Engineer: This site on the bacterial protein PZ12b mixes exposed hydrophobic side chains with charged ones, so a binder must cover greasy surface without stranding a charge.

The target sequence: MKLNLKKSFQKDFDKLLLNGFDDSVLKEVILTLRKKEPLPPPFKDHALKGVWKPYRECHIKPDVLLVYRVKDNVLTLVRLGSHSELF

The starting antibody Fv: VH: EVQLVESGGGLVQPGGSLRLSCAASGFTFSYYQMNWVRQAPGKGLEWVGEIINYLGDGTTHYAESVKGRFTISRDDSKNSLYLQMNSLKTEDTAVYYCARLLGPGARVRGKIVYYAPWGQGTTVTVSS VL: DIVMTQTPLSLSVTPGQPASISCKSSQSLVGRSGNTFLNWVLQKPGQSPQRLIYEVSNRDSGVPDRFSGSGSGTDFTLKISRVEAEDVGVYYCMQDYDLETFGQGTKLEIK

This is the structural model for those sequences.
Amino acid sequence: MKLNLKKSFQKDFDKLLLNGFDDSVLKEVILTLRKKEPLPPPFKDHALKGVWKPYRECHIKPDVLLVYRVKDNVLTLVRLGSHSELF
Amino acid sequence: EVQLVESGGGLVQPGGSLRLSCAASGFTFSYYQMNWVRQAPGKGLEWVGEIINYLGDGTTHYAESVKGRFTISRDDSKNSLYLQMNSLKTEDTAVYYCARLLGPGARVRGKIVYYAPWGQGTTVTVSS
Amino acid sequence: DIVMTQTPLSLSVTPGQPASISCKSSQSLVGRSGNTFLNWVLQKPGQSPQRLIYEVSNRDSGVPDRFSGSGSGTDFTLKISRVEAEDVGVYYCMQDYDLETFGQGTKLEIK
């Protein structure tokens, strides 16, 4: 599956890295999504609503959410951070 | 200390090729999107292209003026960014900068220092 | 491509006087989450470019507070409240909403 990283995601990721974010779980989630495999239940993967249609979110950590989309064999990464920072 | 150092500039004839390098140090290079920006003599800054971070699986984007002629690559194990320039034209004459245009900067002694580093530039002259 | 248009293209300022540079984008730079992807870059004579301001109004570290950015949507302004000799150079606005593009630059000189 092809990747598309939004500028917003890159900026979110950079901020988290400066605050000591461990990217190991994020890497595994991205790999799983690229293989078109379902995320295990602990990630609480679900569709977003309203202005966020048709994006999805999952929990990399309890306080770190990934907002993403899969369409036409493209995985788009949109946001990464806490609920209050993203919404 | 964060540094970006370009090399590989020189004089080349129209239709020729040249490969630029950028050596990065002082930050985790693989985590960041990297860019090439050029400046023709007496002119303003022109974005050339980008290569996404390691999560982007080698994805690149280019300005229309260089698409199909220029190729950006990176080697994260060597902290290096590259620009392969083919089918060079006289209008490609410029100083070429590598830059990290995005990102907050670095953490220094527990405090985030905001900046976006640029290299010193390397000069490419395309002339008969 | 998003076109960035700066005015004026040059200005000459007496030290201690204010300066104002306008930048207009051909389309909105506001992202889905409300962030606005507009930056200001300075190139001092004989030096590499350096970022001054990111996301419209946030100064990079070490940038004096006499520099301020403002604006929304497509219209942006960089202000220097009191110009100093060290402020000479070419100022560029840059969008990073869709790829990256620079304005033409505004050359600031001291009278």
């Amino acid at each position: 599956m092809k990747l598309n990283l939004k500028k917003s995601f890159q900026k979110d990721f950079d901020k988290l890295l400066l605050n000591g974010f461990d990217d190991s779980v994020l890497k595994e989630v991205i790999l799983t999504l690229r293989k078109k495999e379902p995320l295990p239940p602990p990630f609480k993967d679900h569709a977003l609503k309203g202005v966020w249609k048709p994006y999805r979110e999952c929990h990399i950590k309890p306080d770190v959410l990934l907002v993403y989309r899969v369409k036409d064999n493209v995985l788009t990464l949109v946001r990464l951070g806490s609920h209050s920072e993203l919404f | 200390e964060v540094q970006l150092v370009e090399s590989g500039g020189g004089l080349v004839q129209p239709g020729g090729s040249l490969r630029l390098s950028c050596a990065a140090s002082g930050f985790t290079f693989s985590y960041y999107q990297m860019n090439w920006v050029r400046q023709a003599p007496g002119k303003g800054l022109e974005w050339v292209g980008e290569i996404i971070n390691y999560l982007g699986d080698g994805t690149t984007h280019y300005a229309e003026s260089v698409k199909g002629r220029f190729t950006i690559s990176r080697d994260d194990s060597k902290n290096s960014l590259y620009l392969q320039m083919n089918s060079l034209k006289t209008e490609d004459t410029a100083v070429y900068y590598c830059a990290r245009l995005l990102g907050p900067g670095a953490r220094v002694r527990g405090k985030i220092v905001y900046y976006a580093p640029w290299g010193q530039g390397t000069t490419v002259t395309v002339s008969s | 491509d998003i076109v960035m248009t700066q005015t004026p293209l040059s200005l000459s300022v007496t030290p201690g006087q204010p300066a104002s540079i306008s930048c207009k984008s051909s389309q909105s730079l506001v992202g889905r989450s409300g962030n606005t992807f507009l930056n200001w870059v300075l190139q001092k004579p004989g030096q590499s470019p350096q970022r001054l301001i990111y996301e419209v109004s946030n100064r990079d570290s070490g940038v004096p507070d006499r520099f301020s950015g403002s604006g929304s949507g497509t219209d942006f302004t960089l202000k220097i409240s009191r110009v100093e000799a060290e402020d000479v150079g070419v100022y560029y606005c840059m969008q990073d909403y869709d790829l990256e593009t620079f304005g033409q630059g505004t050359k600031l000189e001291i009278k």

Analyst: All structures and binding effects here are model predictions, with no assay behind them. H: and L: mark the binder's heavy and light chains, target residues have no prefix, and numbering is sequential along each chain.

Engineer: In CDR-H2, H:Y54 lies against F13 and K27 and hydrogen-bonds to D23. Does H:Y54→I enhance binding?

Analyst: No, it greatly reduces predicted binding, and no reliable pose emerges. Isoleucine has neither ring nor hydroxyl, so it probably cannot span this mixed patch.

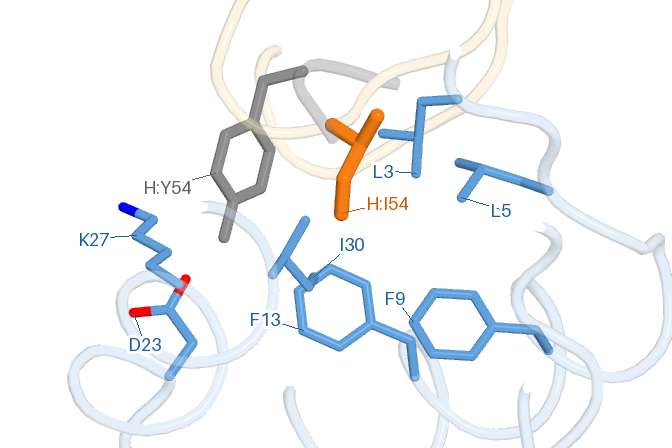
H:Y54→I near F13, D23 and K27, with the old side chain gray, the new one orange and target residues blue. These views use one predicted model apiece and draw its polar contacts as dashes; the discussion ignores those that don't recur across predictions.

Engineer: H:L55 nestles against F9, F13 and I30. Is binding impaired by H:L55→V?

Analyst: Yes, severely, in the prediction. The placement is uncertain, but valine may be too short to reach these helical residues.

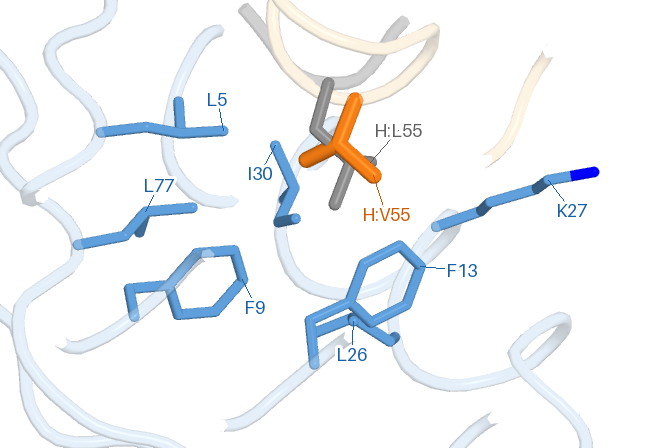
H:L55→V beside F9, F13 and I30.

Engineer: In CDR-L1, L:R32 contacts W52 and Y55 and hydrogen-bonds to the V51 backbone. Would L:R32→L disrupt binding?

Analyst: No, it enhances predicted binding and enters the working design. Leucine loses the hydrogen bond but keeps both aromatic contacts, suggesting that this loop prefers an uncharged, greasy partner. Elsewhere, H:L102 gains contact with K11, H:P104 with K15 and L:S33 with W52, while H:Y31 leaves D23.

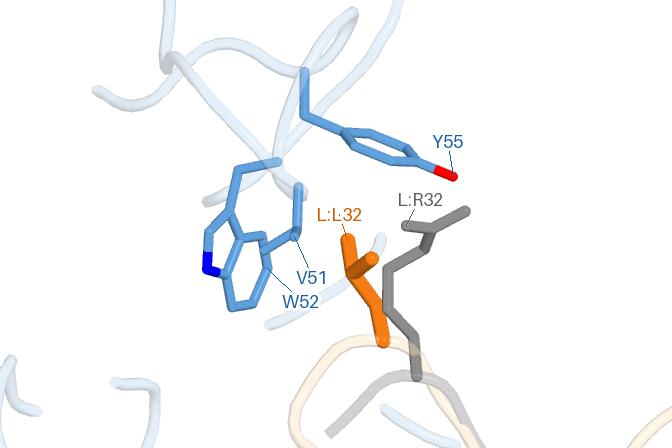
L:R32→L beside V51, W52 and Y55.

Engineer: H:Y114 in CDR-H3 only grazes K15. Say what H:Y114→R does to the interaction.

Analyst: It loosens the modelled interaction drastically, leaving no dependable pose. So faint a contact doesn't explain that; arginine might repel K15, or tyrosine might support the binder's loop.

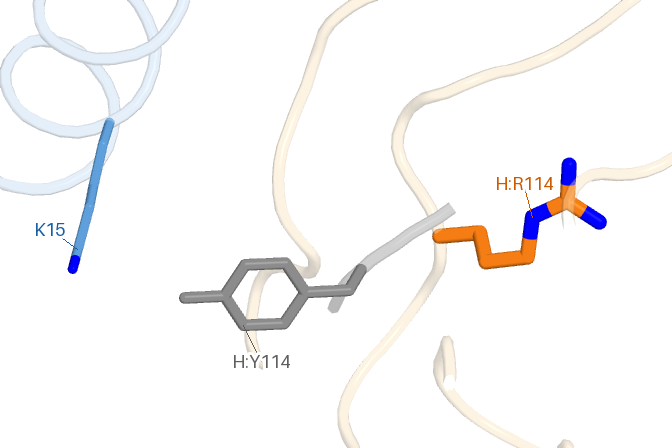
H:Y114→R near K15, laid onto the earlier design's pose.

Engineer: H:Q33 in CDR-H1 rests on Q10. Is H:Q33→S bad news for binding?

Analyst: No, the prediction is neutral, so glutamine stays. Serine hydrogen-bonds to Q10, perhaps offsetting the lost contacts of H:I52 with Q10, H:L102 with K11 and L:S33 with W52.

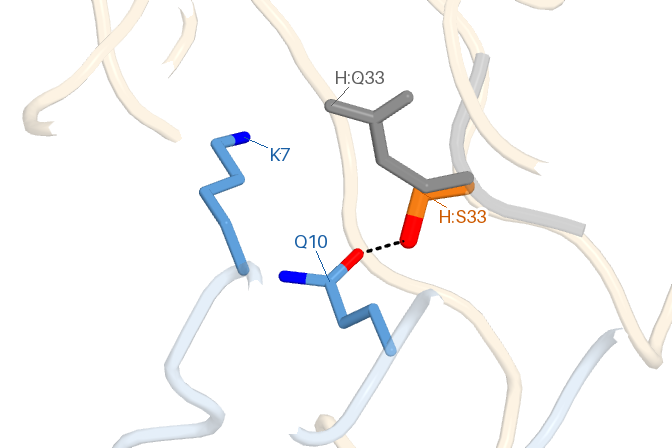
H:Q33→S beside K7 and Q10.

Engineer: H:N53 in CDR-H2 just brushes L5 and F13. Assess whether H:N53→T damages binding.

Analyst: It does; predicted binding suffers badly, with no trustworthy pose. The contacts offer little explanation, though a branched side chain might distort the loop carrying H:Y54 and H:L55.

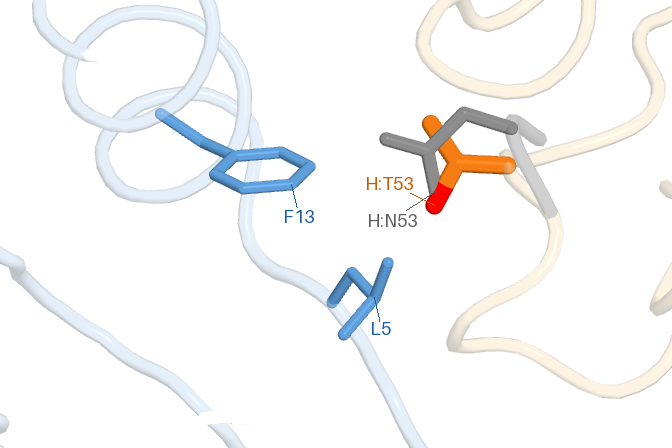
H:N53→T near L5 and F13.

Engineer: At that same light contact with L5 and F13, does H:N53→D enhance binding?

Analyst: No, it sharply reduces computed binding, and the pose is again uncertain. Aspartate nearly matches asparagine's shape, so the two replacements together suggest that the neutral amide matters.

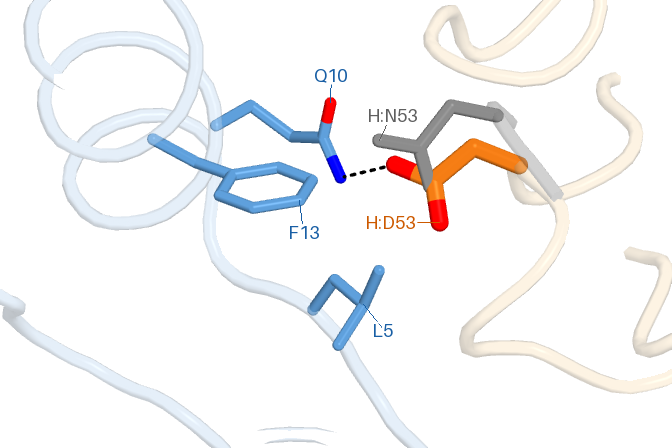
H:N53→D near L5, Q10 and F13.

Engineer: H:R107 in CDR-H3 leans on L18 and hydrogen-bonds to its backbone. Is binding impaired by H:R107→I?

Analyst: Yes, predicted binding is heavily impaired, without a clear pose. Isoleucine's side chain cannot donate a hydrogen bond, which probably removes an anchor at this helix end.

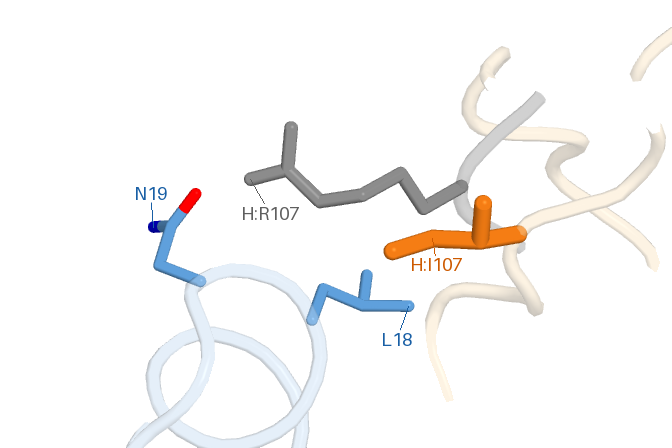
H:R107→I beside L18 and N19.

Engineer: H:L102, also in CDR-H3, touches K7, Q10 and K11. Would H:L102→Y disrupt binding?

Analyst: Yes, modelled binding is weakened. Tyrosine keeps those contacts and hydrogen-bonds to Q10, but H:I112 loses L18, and L:S33 loses W52 and its bond to the L86 backbone. The larger ring may shift the binder.

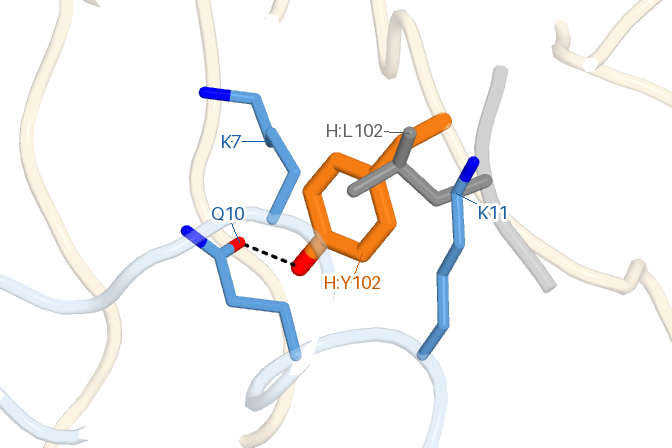
H:L102→Y among K7, Q10 and K11.

Engineer: H:I52 in CDR-H2 sits against L5 and Q10. Say what H:I52→L does to the interaction.

Analyst: It loosens the predicted interaction. Leucine keeps only L5, while H:L102 loses K11 and L:S33 again loses W52 and the L86 backbone bond. With size unchanged, the branching probably matters.

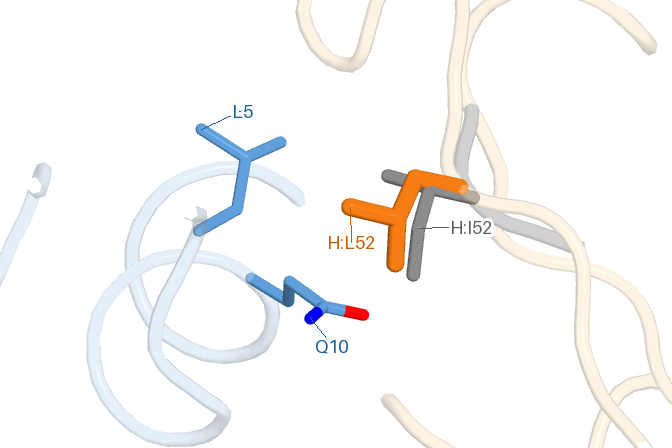
H:I52→L beside L5 and Q10.

Engineer: L:F37 in CDR-L1 meets S8 and K11. Is L:F37→H bad news for binding?

Analyst: No, good news: predicted binding rises, and the working design takes it. Histidine keeps both contacts and adds a hydrogen bond to K11. A ring nitrogen able to accept that bond likely suits lysine better than a plain hydrocarbon ring does.

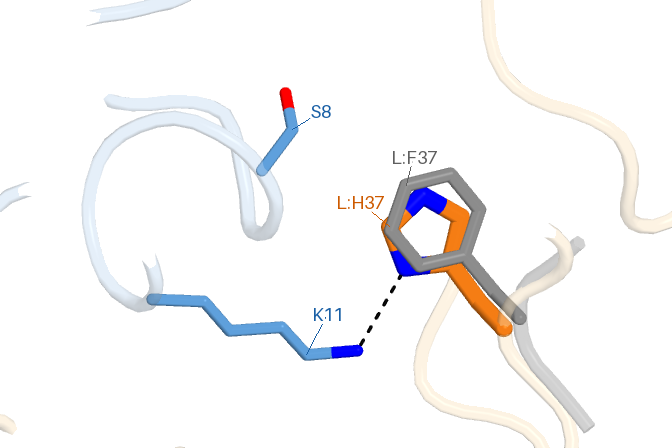
L:F37→H beside S8 and K11.

Engineer: H:Y31 in CDR-H1 touches L17. Assess whether H:Y31→R damages binding.

Analyst: It doesn't; computed binding is stable, and tyrosine stays. Arginine also reaches L17, presumably through its hydrocarbon stem.

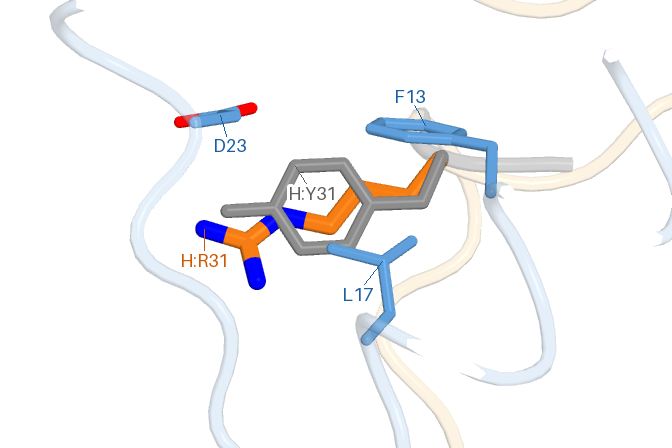
H:Y31→R near F13, L17 and D23.

Engineer: H:Y54 still contacts F13 and K27 and bonds to D23. Does H:Y54→F enhance binding?

Analyst: No, it greatly reduces predicted binding. The ring leaves D23 and K27 to settle among L3, L5, F9, F13 and I30, while H:L55 trades F9 and F13 for K27. Both replacements here lack the hydroxyl, which probably holds the ring in place and leaves room for its neighbour.

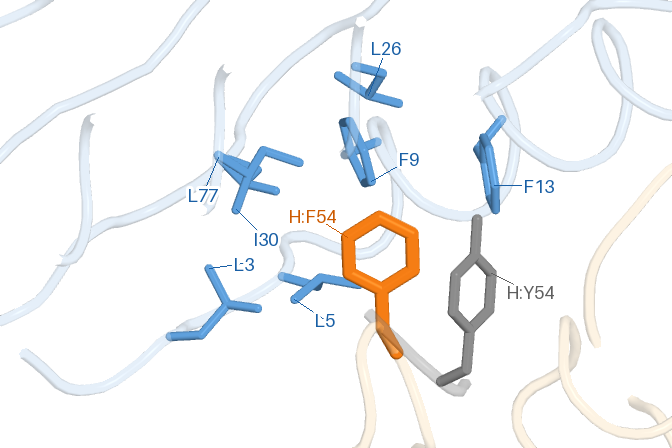
H:Y54→F among L3, L5, F9, F13 and I30.

Engineer: L:N35 in CDR-L1 scarcely reaches R79. Is binding impaired by L:N35→E?

Analyst: Not at all; it's predicted to be enhanced, and the replacement joins the working design. Glutamate forms a salt bridge with R79, its extra length and negative charge apparently suiting this strand residue.

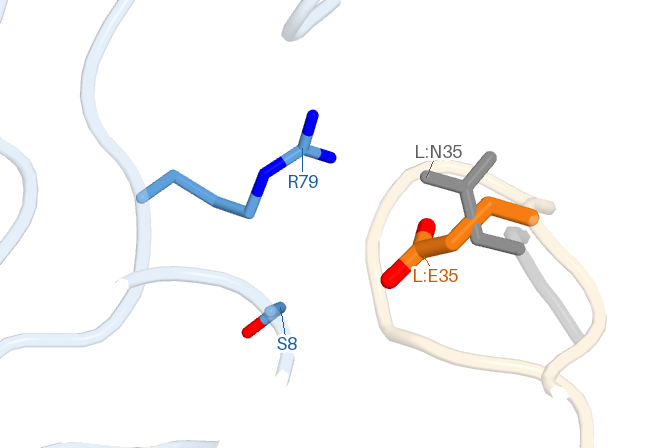
L:N35→E near S8 and R79.

Engineer: Nearby, L:S33 touches W52 and L86 and hydrogen-bonds to R79 and the L86 backbone. Would L:S33→R disrupt binding?

Analyst: Yes, modelled binding is badly disrupted. Arginine contacts W52, R79, E85 and L86 and bonds to the backbones of the last two, but puts positive charge beside R79. The L:E35 salt bridge disappears, L:H37 loses S8 and H:L102 loses K11. Repulsion and crowding likely outweigh the added contacts.

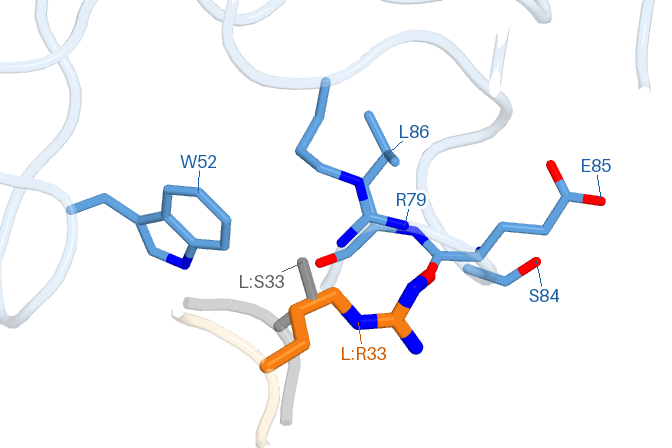
L:S33→R among W52, R79, E85 and L86.

Engineer: With L:H37 and L:E35 now present, H:Q33 still rests on Q10. Say what H:Q33→S does in this setting.

Analyst: Nothing notable; the predicted interaction holds, and glutamine remains. Serine again hydrogen-bonds to Q10 while H:I52 loses that residue, plausibly an even trade.

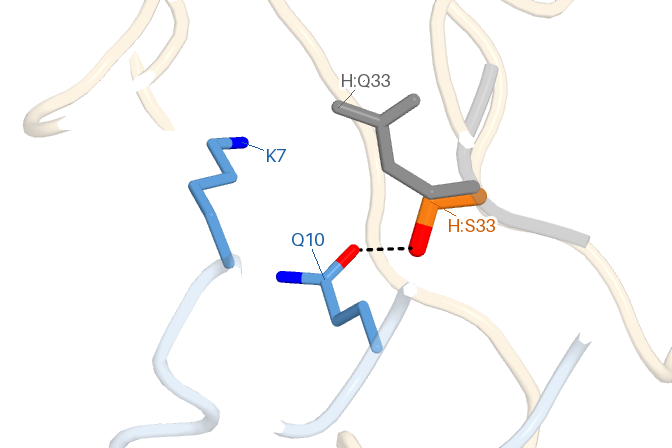
H:Q33→S next to K7 and Q10.

Engineer: Which design comes out best overall?

Analyst: The one carrying L:R32→L + L:F37→H + L:N35→E. It is predicted to bind far better than the start, with a confidently modelled interface.

Its sequence: VH: EVQLVESGGGLVQPGGSLRLSCAASGFTFSYYQMNWVRQAPGKGLEWVGEIINYLGDGTTHYAESVKGRFTISRDDSKNSLYLQMNSLKTEDTAVYYCARLLGPGARVRGKIVYYAPWGQGTTVTVSS VL: DIVMTQTPLSLSVTPGQPASISCKSSQSLVGLSGETHLNWVLQKPGQSPQRLIYEVSNRDSGVPDRFSGSGSGTDFTLKISRVEAEDVGVYYCMQDYDLETFGQGTKLEIK

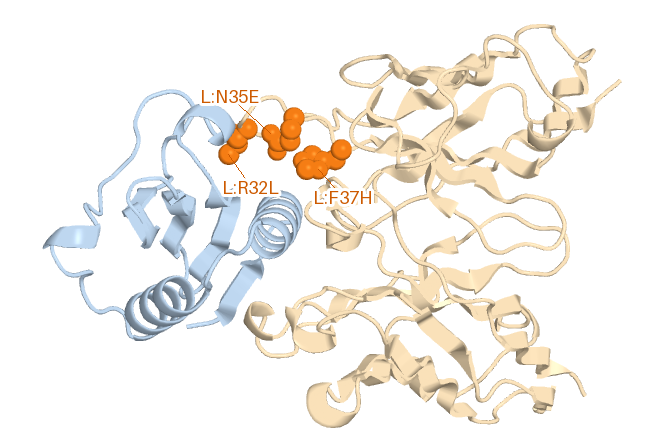
The final complex, with the target pale blue, the binder pale orange and side chains that differ from the start as orange spheres.

Engineer: What does this target want from a binder?

Analyst: In CDR-L1, the predictions favor leucine at L:32 against W52 and Y55, an acid at L:35 facing R79, and a hydrogen-bonding ring at L:37 beside K11. Small, polar serine suits L:33. The target's positive charges also meet acids that no variant tests: K7 pairs with H:E50 and L:E100, K11 with L:D96, and R34 with H:D57.

In the heavy chain, they favor H:Y54 with its hydroxyl on D23, H:L55 reaching F9 and F13, the aliphatic shapes of H:I52 and H:L102, and H:R107 bonding to N19 and the L18 backbone. H:N53 and H:Y114 are worth keeping despite their faint contacts, whereas H:31 tolerates arginine and H:33 serine.

They disfavor positive charge beside R79, extra bulk at H:102, and even conservative replacements from H:52 through H:55. An added contact seems to help when the surrounding ones survive.